Interviewer: A leucine on one helix of Cox17, the cytochrome c oxidase copper chaperone from Aspergillus, sits ringed by our starting nanobody's side chains.

The target is: MSWLFGSSKPESAPAAAPTESAAPAEKPKPCCVCKTEKTARDDCMLFSKTDDPTQECKSMIDQYKACMAGYGFKV

The nanobody is: QLQLVESGGGLVQAGGSMRLSCAASGFISNMIMGWHRQAPGKQRELVAKILEGKTVYDDSVKGRFTISRDNTKNTVYLQMNSLKVEDTAVYYCAAHDLEDPLGPEYWGQGTQVTVSS

A model of the two together, with the target as the first chain:
């Protein structure tokens, strides 16, 4: 009950609450993590009207890279 | 290093149609592919971009041009309909690899499109 209940705290964490992730799972695939960050980067790059979308979108490129690095993926 | 080769350009009468092709030497599935054009005496301008199923077009070509891709052939197309004299330009294929987003953009050598009245 106690961890079942981490007291009804917001759902954000917990995943640490190792629900479907309680058992050792296969490593997540690159396709399947950091989707919000990937979408933000891709949309910024795609919809940029400048000659240098990399510079315009640098922060989003870096955020996706950092998120993926947290899962051990180099991007 | 990715190489891009455009083809399909030439002379066409106004109101006509033409399809450009851009053959890539490698996989393009994770790339933003695009077409740009440069008319004499003008700066190069974006025509269209595609990433997966999303497309972007310059306002001057919307409704007339369609970008598409065939990832199994590593080829990108630009279907140009209702051509106007102001569409006359050298058309360039470009690619940006999202697996190396800070790396270089890749550019083809260009293909001439000339629209006569």
């Amino acid at each position: 009950m106690s961890w079942l209940f981490g007291s009804s705290k917001p759902e954000s964490a917990p995943a640490a609450a190792p629900t479907e992730s309680a058992a050792p799972a296969e490593k997540p695939k690159p396709c399947c993590v950091c989707k919000t960050e990937k979408t933000a980067r891709d949309d910024c790059m795609l919809f940029s009207k400048t000659d240098d979308p990399t510079q315009e979108c640098k922060s989003m490129i870096d955020q996706y890279k950092a998120c993926m690095a947290g899962y051990g993926f180099k991007v | 290093q990715l190489q891009l080769v455009e083809s399909g350009g030439g002379l066409v009468q106004a109101g006509g149609s033409m399809r450009l092709s851009c053959a890539a030497s490698g996989f393009i599935s994770n790339m933003i592919m695009g077409w740009h054009r440069q008319a004499p005496g003008k700066q190069r301008e974006l025509v269209a971009k595609i990433l997966e199923g999303k497309t972007v077009y310059d306002d001057s070509v919307k409704g007339r041009f369609t970008i598409s891709r065939d990832n199994t052939k590593n080829t990108v197309y630009l279907q140009m309909n209702s051509l106007k004299v102001e569409d006359t330009a050298v058309y360039y294929c470009a690619a940006h690899d999202l697996e190396d987003p800070l790396g270089p953009e890749y550019w083809g050598q260009g293909t001439q499109v000339t629209v006569s009245s």

How do they meet?

Designer: Numbering sequentially along each chain, that is target L46. CDR1 and CDR2 gather around it, while CDR3 reaches target R41, M45, T54 and I61. Structures and binding outcomes alike are a computer model's predictions, not measurements. Each design mutates the best nanobody so far, the parent.

Interviewer: What does K54R do in CDR2?

Designer: Predicted affinity falls. Arginine keeps lysine's salt bridge to target D43 and its packing against L46, but binder K49 loses a hydrogen bond to the target's L46 backbone, which may be the cost.

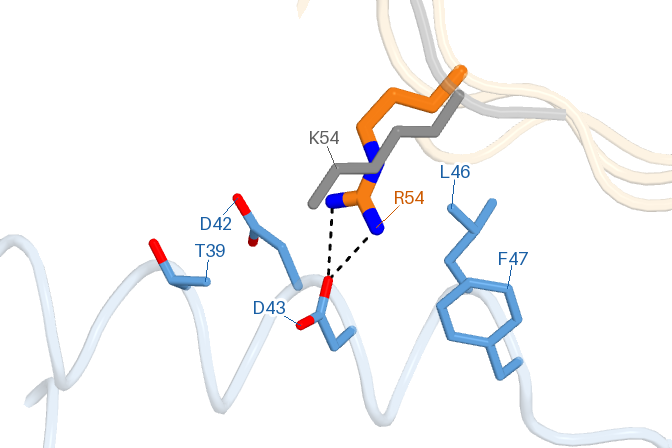
K54R near target D43 and L46, with the old side chain gray, the new orange and target residues blue. Only one of the repeated predictions is pictured each time, with dashes for its possible hydrogen bonds; a bond that most other predictions lack is treated as absent in the text.

Interviewer: And K49L+L98F+L102Q, across CDR2 and CDR3?

Designer: It is predicted to bind far worse, with no reliable placement. In the parent, K49 hydrogen-bonds to the target backbone, L98 rests on target M45, and L102 on target T54 and I61. Leucine cannot replace lysine's bonds, though any of these mutations could contribute.

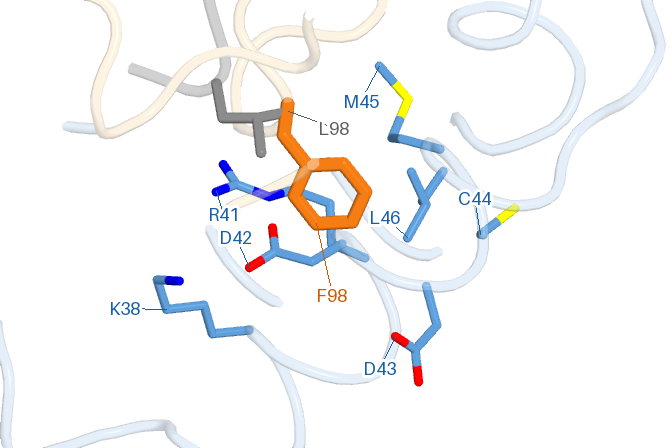
L98F laid onto the parent's pose, near target R41 and M45.

Interviewer: What about E105T in CDR3?

Designer: Predicted affinity rises, making this the parent. Glutamate only grazes target P53, whereas threonine hydrogen-bonds to the backbone of target D51. The binder's framework also engages that aspartate, R44 through a salt bridge and W107 through packing. Removing a negative charge probably eases the approach to this acidic loop.

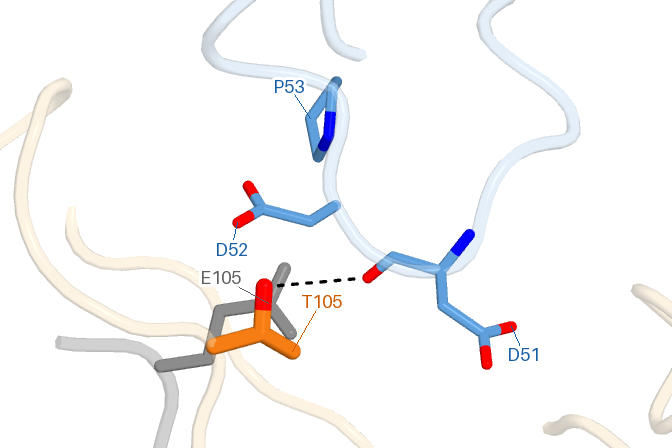
E105T beside target D51, D52 and P53.

Interviewer: How does K54H fare?

Designer: It is predicted to bind worse. Histidine, shorter and mostly neutral, gives up the salt bridge to target D43 and scarcely reaches target L46, which also loses its packing with binder I32 and L51.

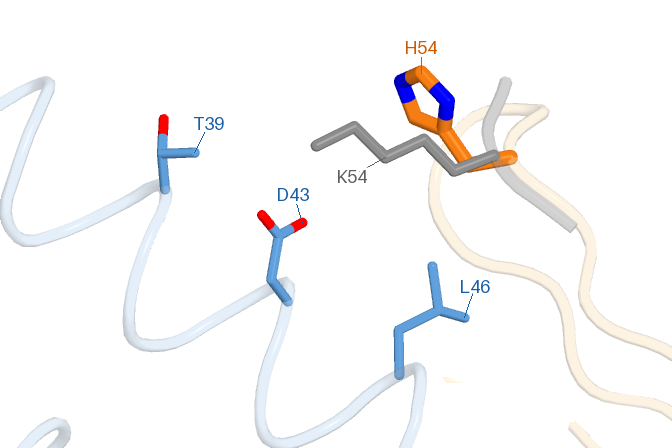
K54H near target D43 and L46.

Interviewer: And K54R on this parent?

Designer: Predicted affinity is about level, so lysine stays. Arginine offers the same charge to target D43 and similar packing against L46.

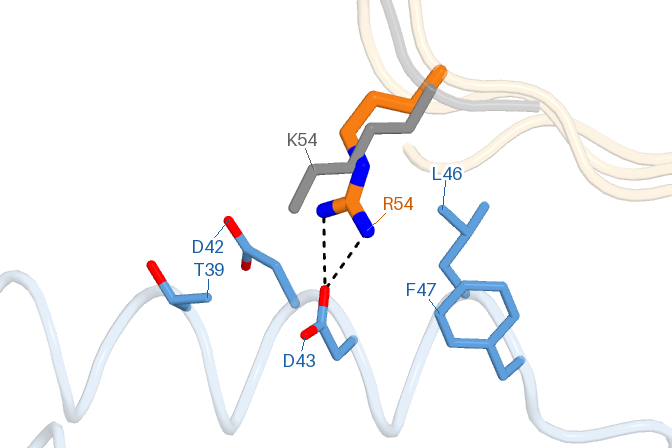
K54R beside target D43, L46 and F47.

Interviewer: What comes of L51M+K54R+T105Y?

Designer: Predicted affinity falls. Both CDR2 replacements keep their contacts, but tyrosine trades the bond to target D51 for packing on D52 and P53. Its bulk may shift CDR3, since binder L98 slips off target M45 and binder P101 loses its backbone bond to target T54.

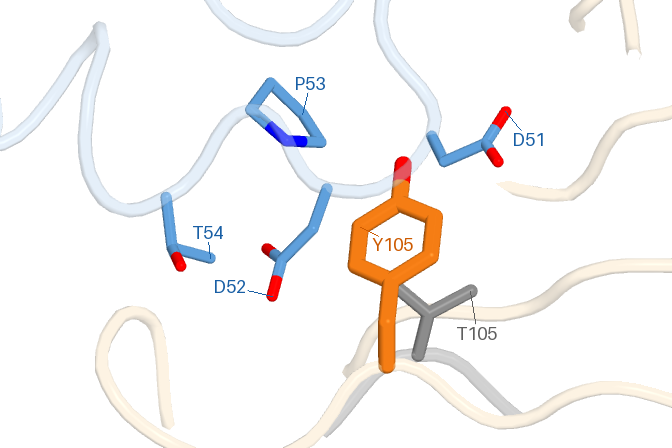
T105Y beside target D51, D52 and P53.

Interviewer: What about L98E alone?

Designer: Predicted affinity falls sharply, and no convincing pose emerges. Leucine lies against target R41 and M45. Glutamate might seem a partner for that arginine, but burying a charge beside methionine is probably too costly.

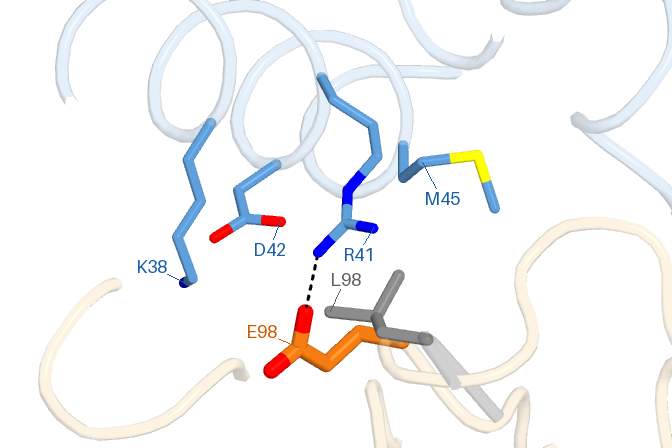
L98E near target R41, D42 and M45.

Interviewer: And L51A+L98N+L102Y?

Designer: This design is predicted to bind worse. Tyrosine adds packing on target K58 and a hydrogen bond to D62. However, alanine surrenders most contact with target D42 and L46, and asparagine retains only the backbone bond to target R41. The lost leucine packing seems to outweigh the gains.

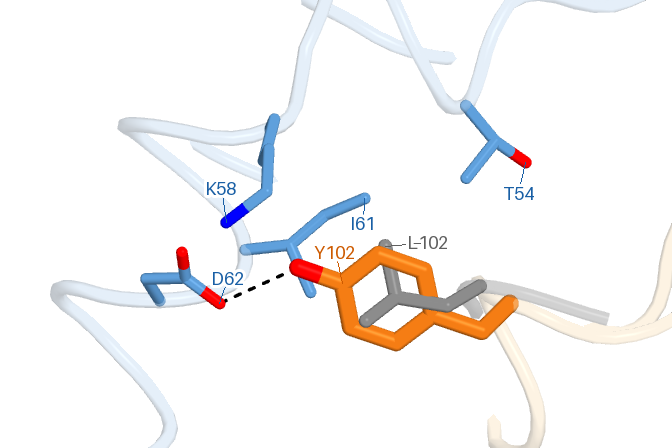
L102Y among target T54, K58, I61 and D62.

Interviewer: How about L98A+P101S?

Designer: Again, predicted affinity falls. Alanine no longer packs against target R41 and M45. Serine still meets target I61 but lacks proline's contact with M45 and backbone bond to T54. Their separate effects cannot be told apart here.

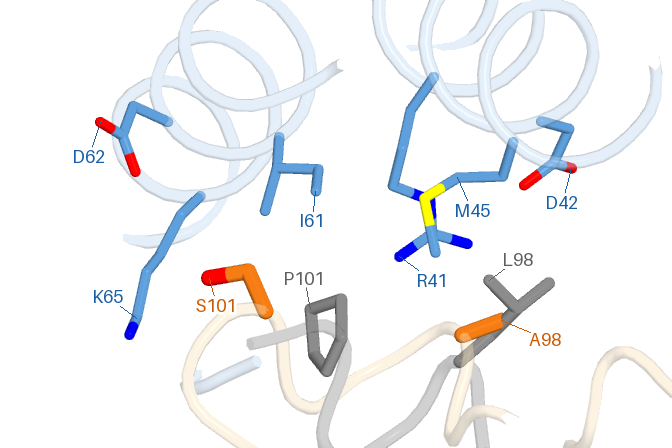
L98A+P101S near target R41, M45 and I61.

Interviewer: And E52A+L98V?

Designer: The pair is predicted to bind worse. Binder position 52, in CDR2, has no lasting contact either way. Valine keeps the backbone bond to target R41 but loses leucine's packing, and a new salt bridge from binder E99 to that arginine apparently fails to compensate.

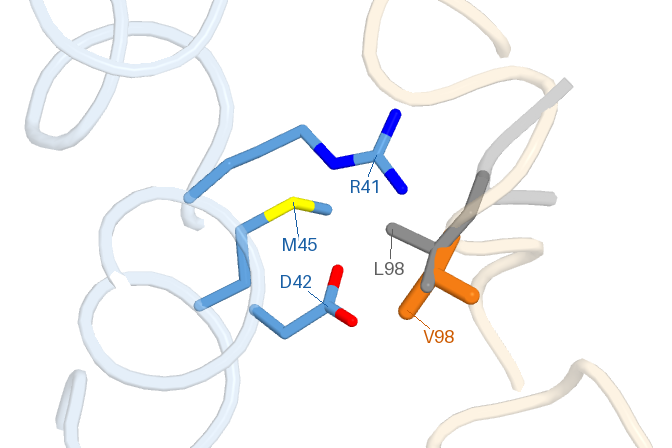
L98V beside target R41, D42 and M45.

Interviewer: What happens with K49S+I50F+G103S?

Designer: Predicted affinity falls steeply, leaving no dependable pose. Binder I50 and G103 only brush the target in the parent, whereas K49 bonds to the backbone of target M45 and S48. Serine is probably too short for that, though the other mutations may also disturb the loops.

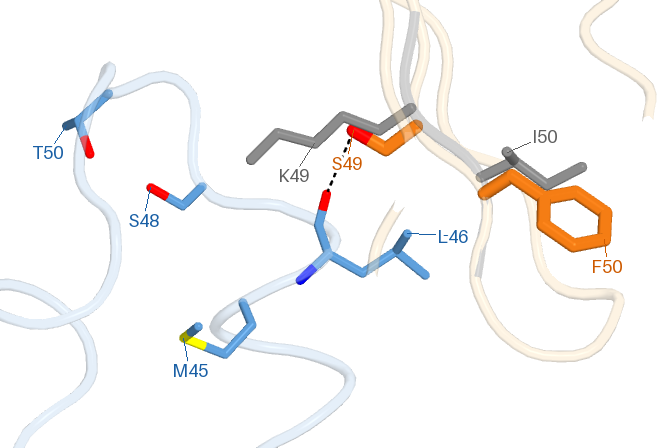
K49S+I50F near target M45, L46 and S48.

Interviewer: And I32L+H96S, in CDR1 and CDR3?

Designer: It is predicted to bind better and becomes the parent. Leucine keeps target M45 and exchanges L46 for P53, while serine sits against target P53 instead of M45. Removing histidine's ring may let both settle toward that proline. Elsewhere, binder E52 gains a salt bridge to target R41, and binder K54 loses its bridge to target D43.

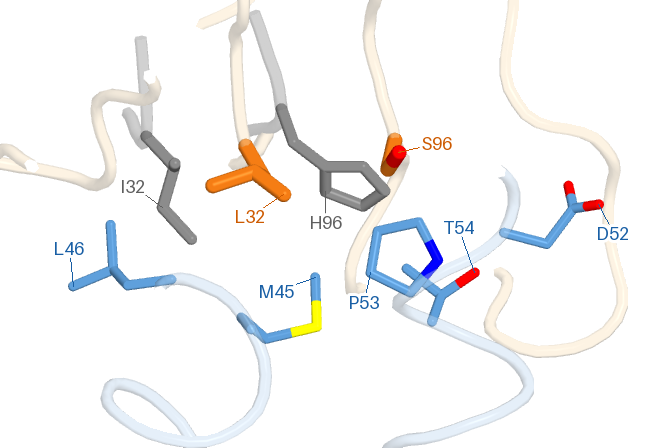
I32L+H96S near target M45, L46 and P53.

Interviewer: What does D100T+G103L do in CDR3?

Designer: Predicted affinity falls. Threonine loses aspartate's faint touch on target T54, and leucine loses glycine's backbone bond to target Q55. Glycine may permit a turn that leucine resists.

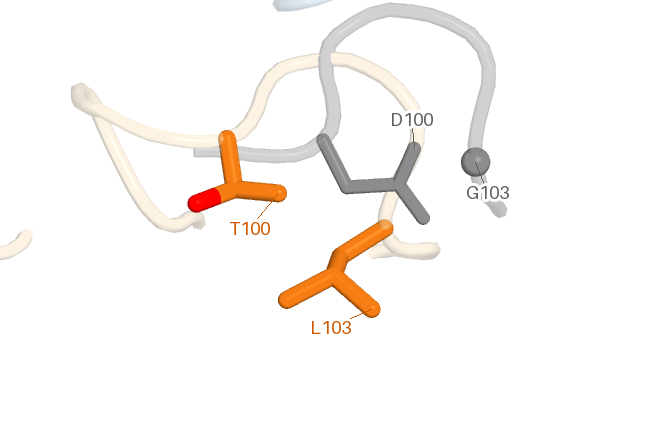
D100T+G103L, with no target residue close enough to draw.

Interviewer: And I50V+L51D+T105L?

Designer: That is predicted to bind far worse, and its position is uncertain. Binder I50 hardly touches the target, but aspartate replaces a leucine lying against target D42, M45 and L46, plausibly causing repulsion. Leucine at 105 also lacks the hydroxyl that threonine offers target D51 and D52.

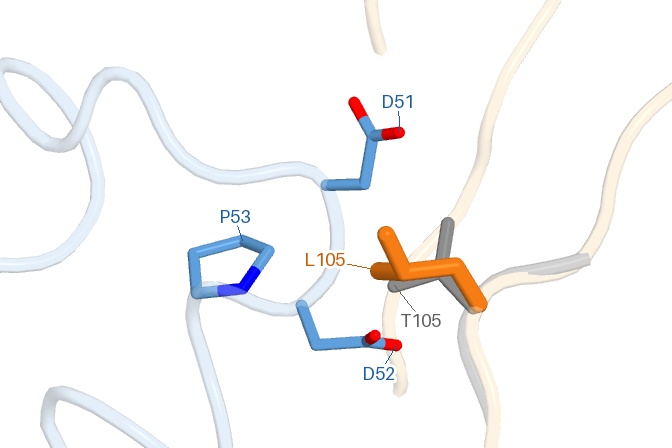
T105L laid onto the parent's pose, beside target D51, D52 and P53.

Interviewer: How does K54R fare in this background?

Designer: Predicted binding hardly changes, and the parent stands. The salt bridge moves from target D42 to D43, and an unfavorable closeness to target K38 disappears. Binder E52 loses its bridge to target R41, so gains and losses may cancel.

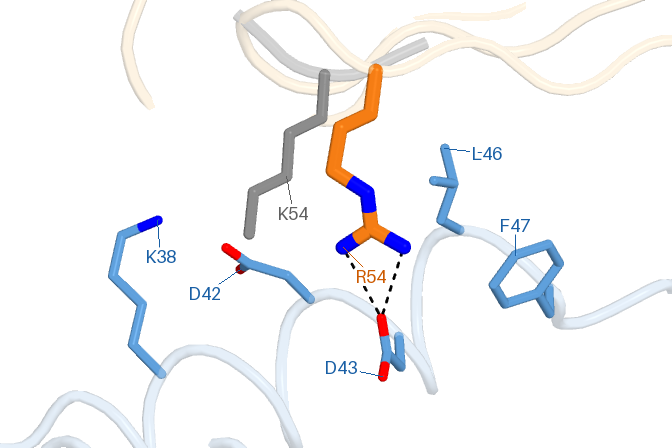
K54R among target K38, D42, D43 and L46.

Interviewer: And P101S by itself?

Designer: Predicted affinity rises, and serine is carried forward. Proline's backbone bonds to target T54 and Q55 go, but serine still packs on K58 and I61 and hydrogen-bonds to D62. Binder L98 and E99 gain backbone bonds to target R41 and K65, respectively. The earlier result with L98A may therefore reflect the alanine, or the different parent.

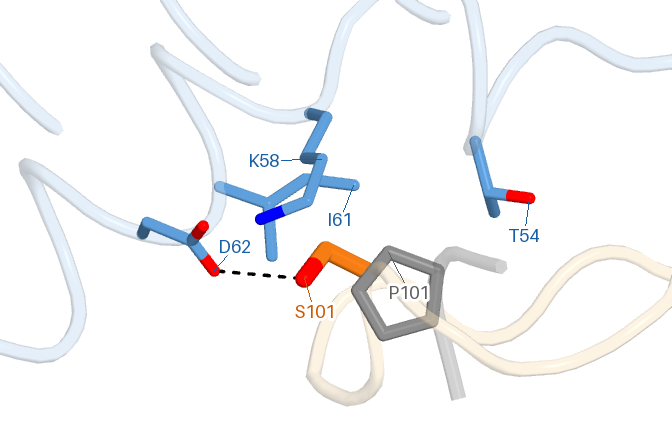
P101S beside target K58, I61 and D62.

Interviewer: What about M31Y+D97S+L102N?

Designer: This design is predicted to bind better and takes over as parent. In CDR3, glancing contacts become hydrogen bonds: the S97 backbone to target T54, and N102 to target K58, which binder S101 now bonds to as well. Polar side chains seem to suit that lysine. Position 31 in CDR1 makes no steady contact before or after, and no single mutation can claim the gain.

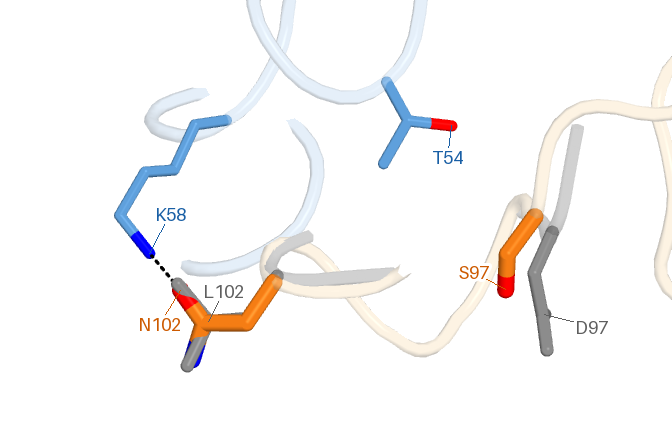
D97S+L102N near target T54 and K58.

Interviewer: And L98V alone?

Designer: Predicted affinity holds roughly steady, so leucine remains. Here valine preserves both the backbone bond to target R41 and the packing on R41 and M45. That suggests the packing matters more than which hydrophobic residue supplies it.

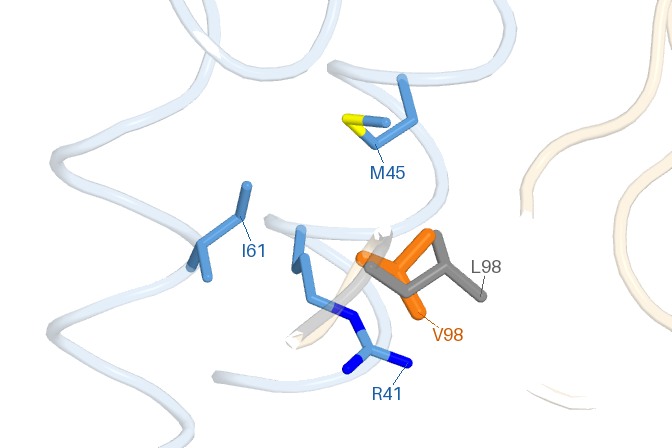
L98V near target R41, M45 and I61.

Interviewer: What of K49M+K54V+D100M?

Designer: Predicted affinity falls a long way. Valine still rests on target L46, and binder position 100 remains peripheral, but methionine at 49 loses the bonds to the backbone of target M45 and S48. Binder S97, S101 and N102 also lose hydrogen bonds. Every design replacing binder K49 fares far worse, which implicates its amino group, although it is never mutated alone.

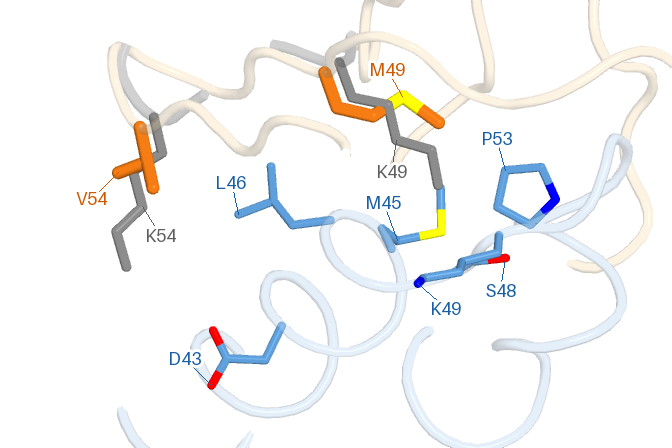
K49M+K54V near target M45, L46 and S48.

Interviewer: Which design comes out best overall?

Designer: The one carrying M31Y+I32L+H96S+D97S+P101S+L102N+E105T. It is predicted to bind far better than the start, with a confidently modelled interface.

Its sequence is: QLQLVESGGGLVQAGGSMRLSCAASGFISNYLMGWHRQAPGKQRELVAKILEGKTVYDDSVKGRFTISRDNTKNTVYLQMNSLKVEDTAVYYCAASSLEDSNGPTYWGQGTQVTVSS

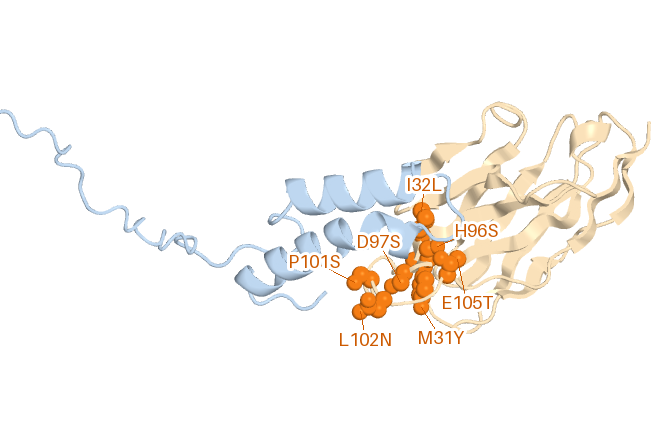
The final complex, with the target pale blue, the binder pale orange and side chains that differ from the start as orange spheres.

Interviewer: So what does this target want from a binder?

Designer: The predictions favor a hydrophobic center with polar edges. Binder L32, L51, V56 and L98 cover the target's M45, L46 and F47 patch, while binder K49 donates hydrogen bonds to the adjoining backbone. Small S96 on the binder fits against target P53, and lysine at binder position 54 is never bettered.

At the edges, they favor compact, neutral hydrogen-bonding residues: binder S101 and N102 facing target K58 and D62, and binder T105 facing target D51 and D52, supported by framework R44 and W107. They argue against replacing binder K49, putting acids at binder positions 51, 98 or 105, and giving up the packing at 98. Bulky residues at 103 and 105 also look unfavorable, though that evidence, like that for 49 and 51, comes only from combined mutations.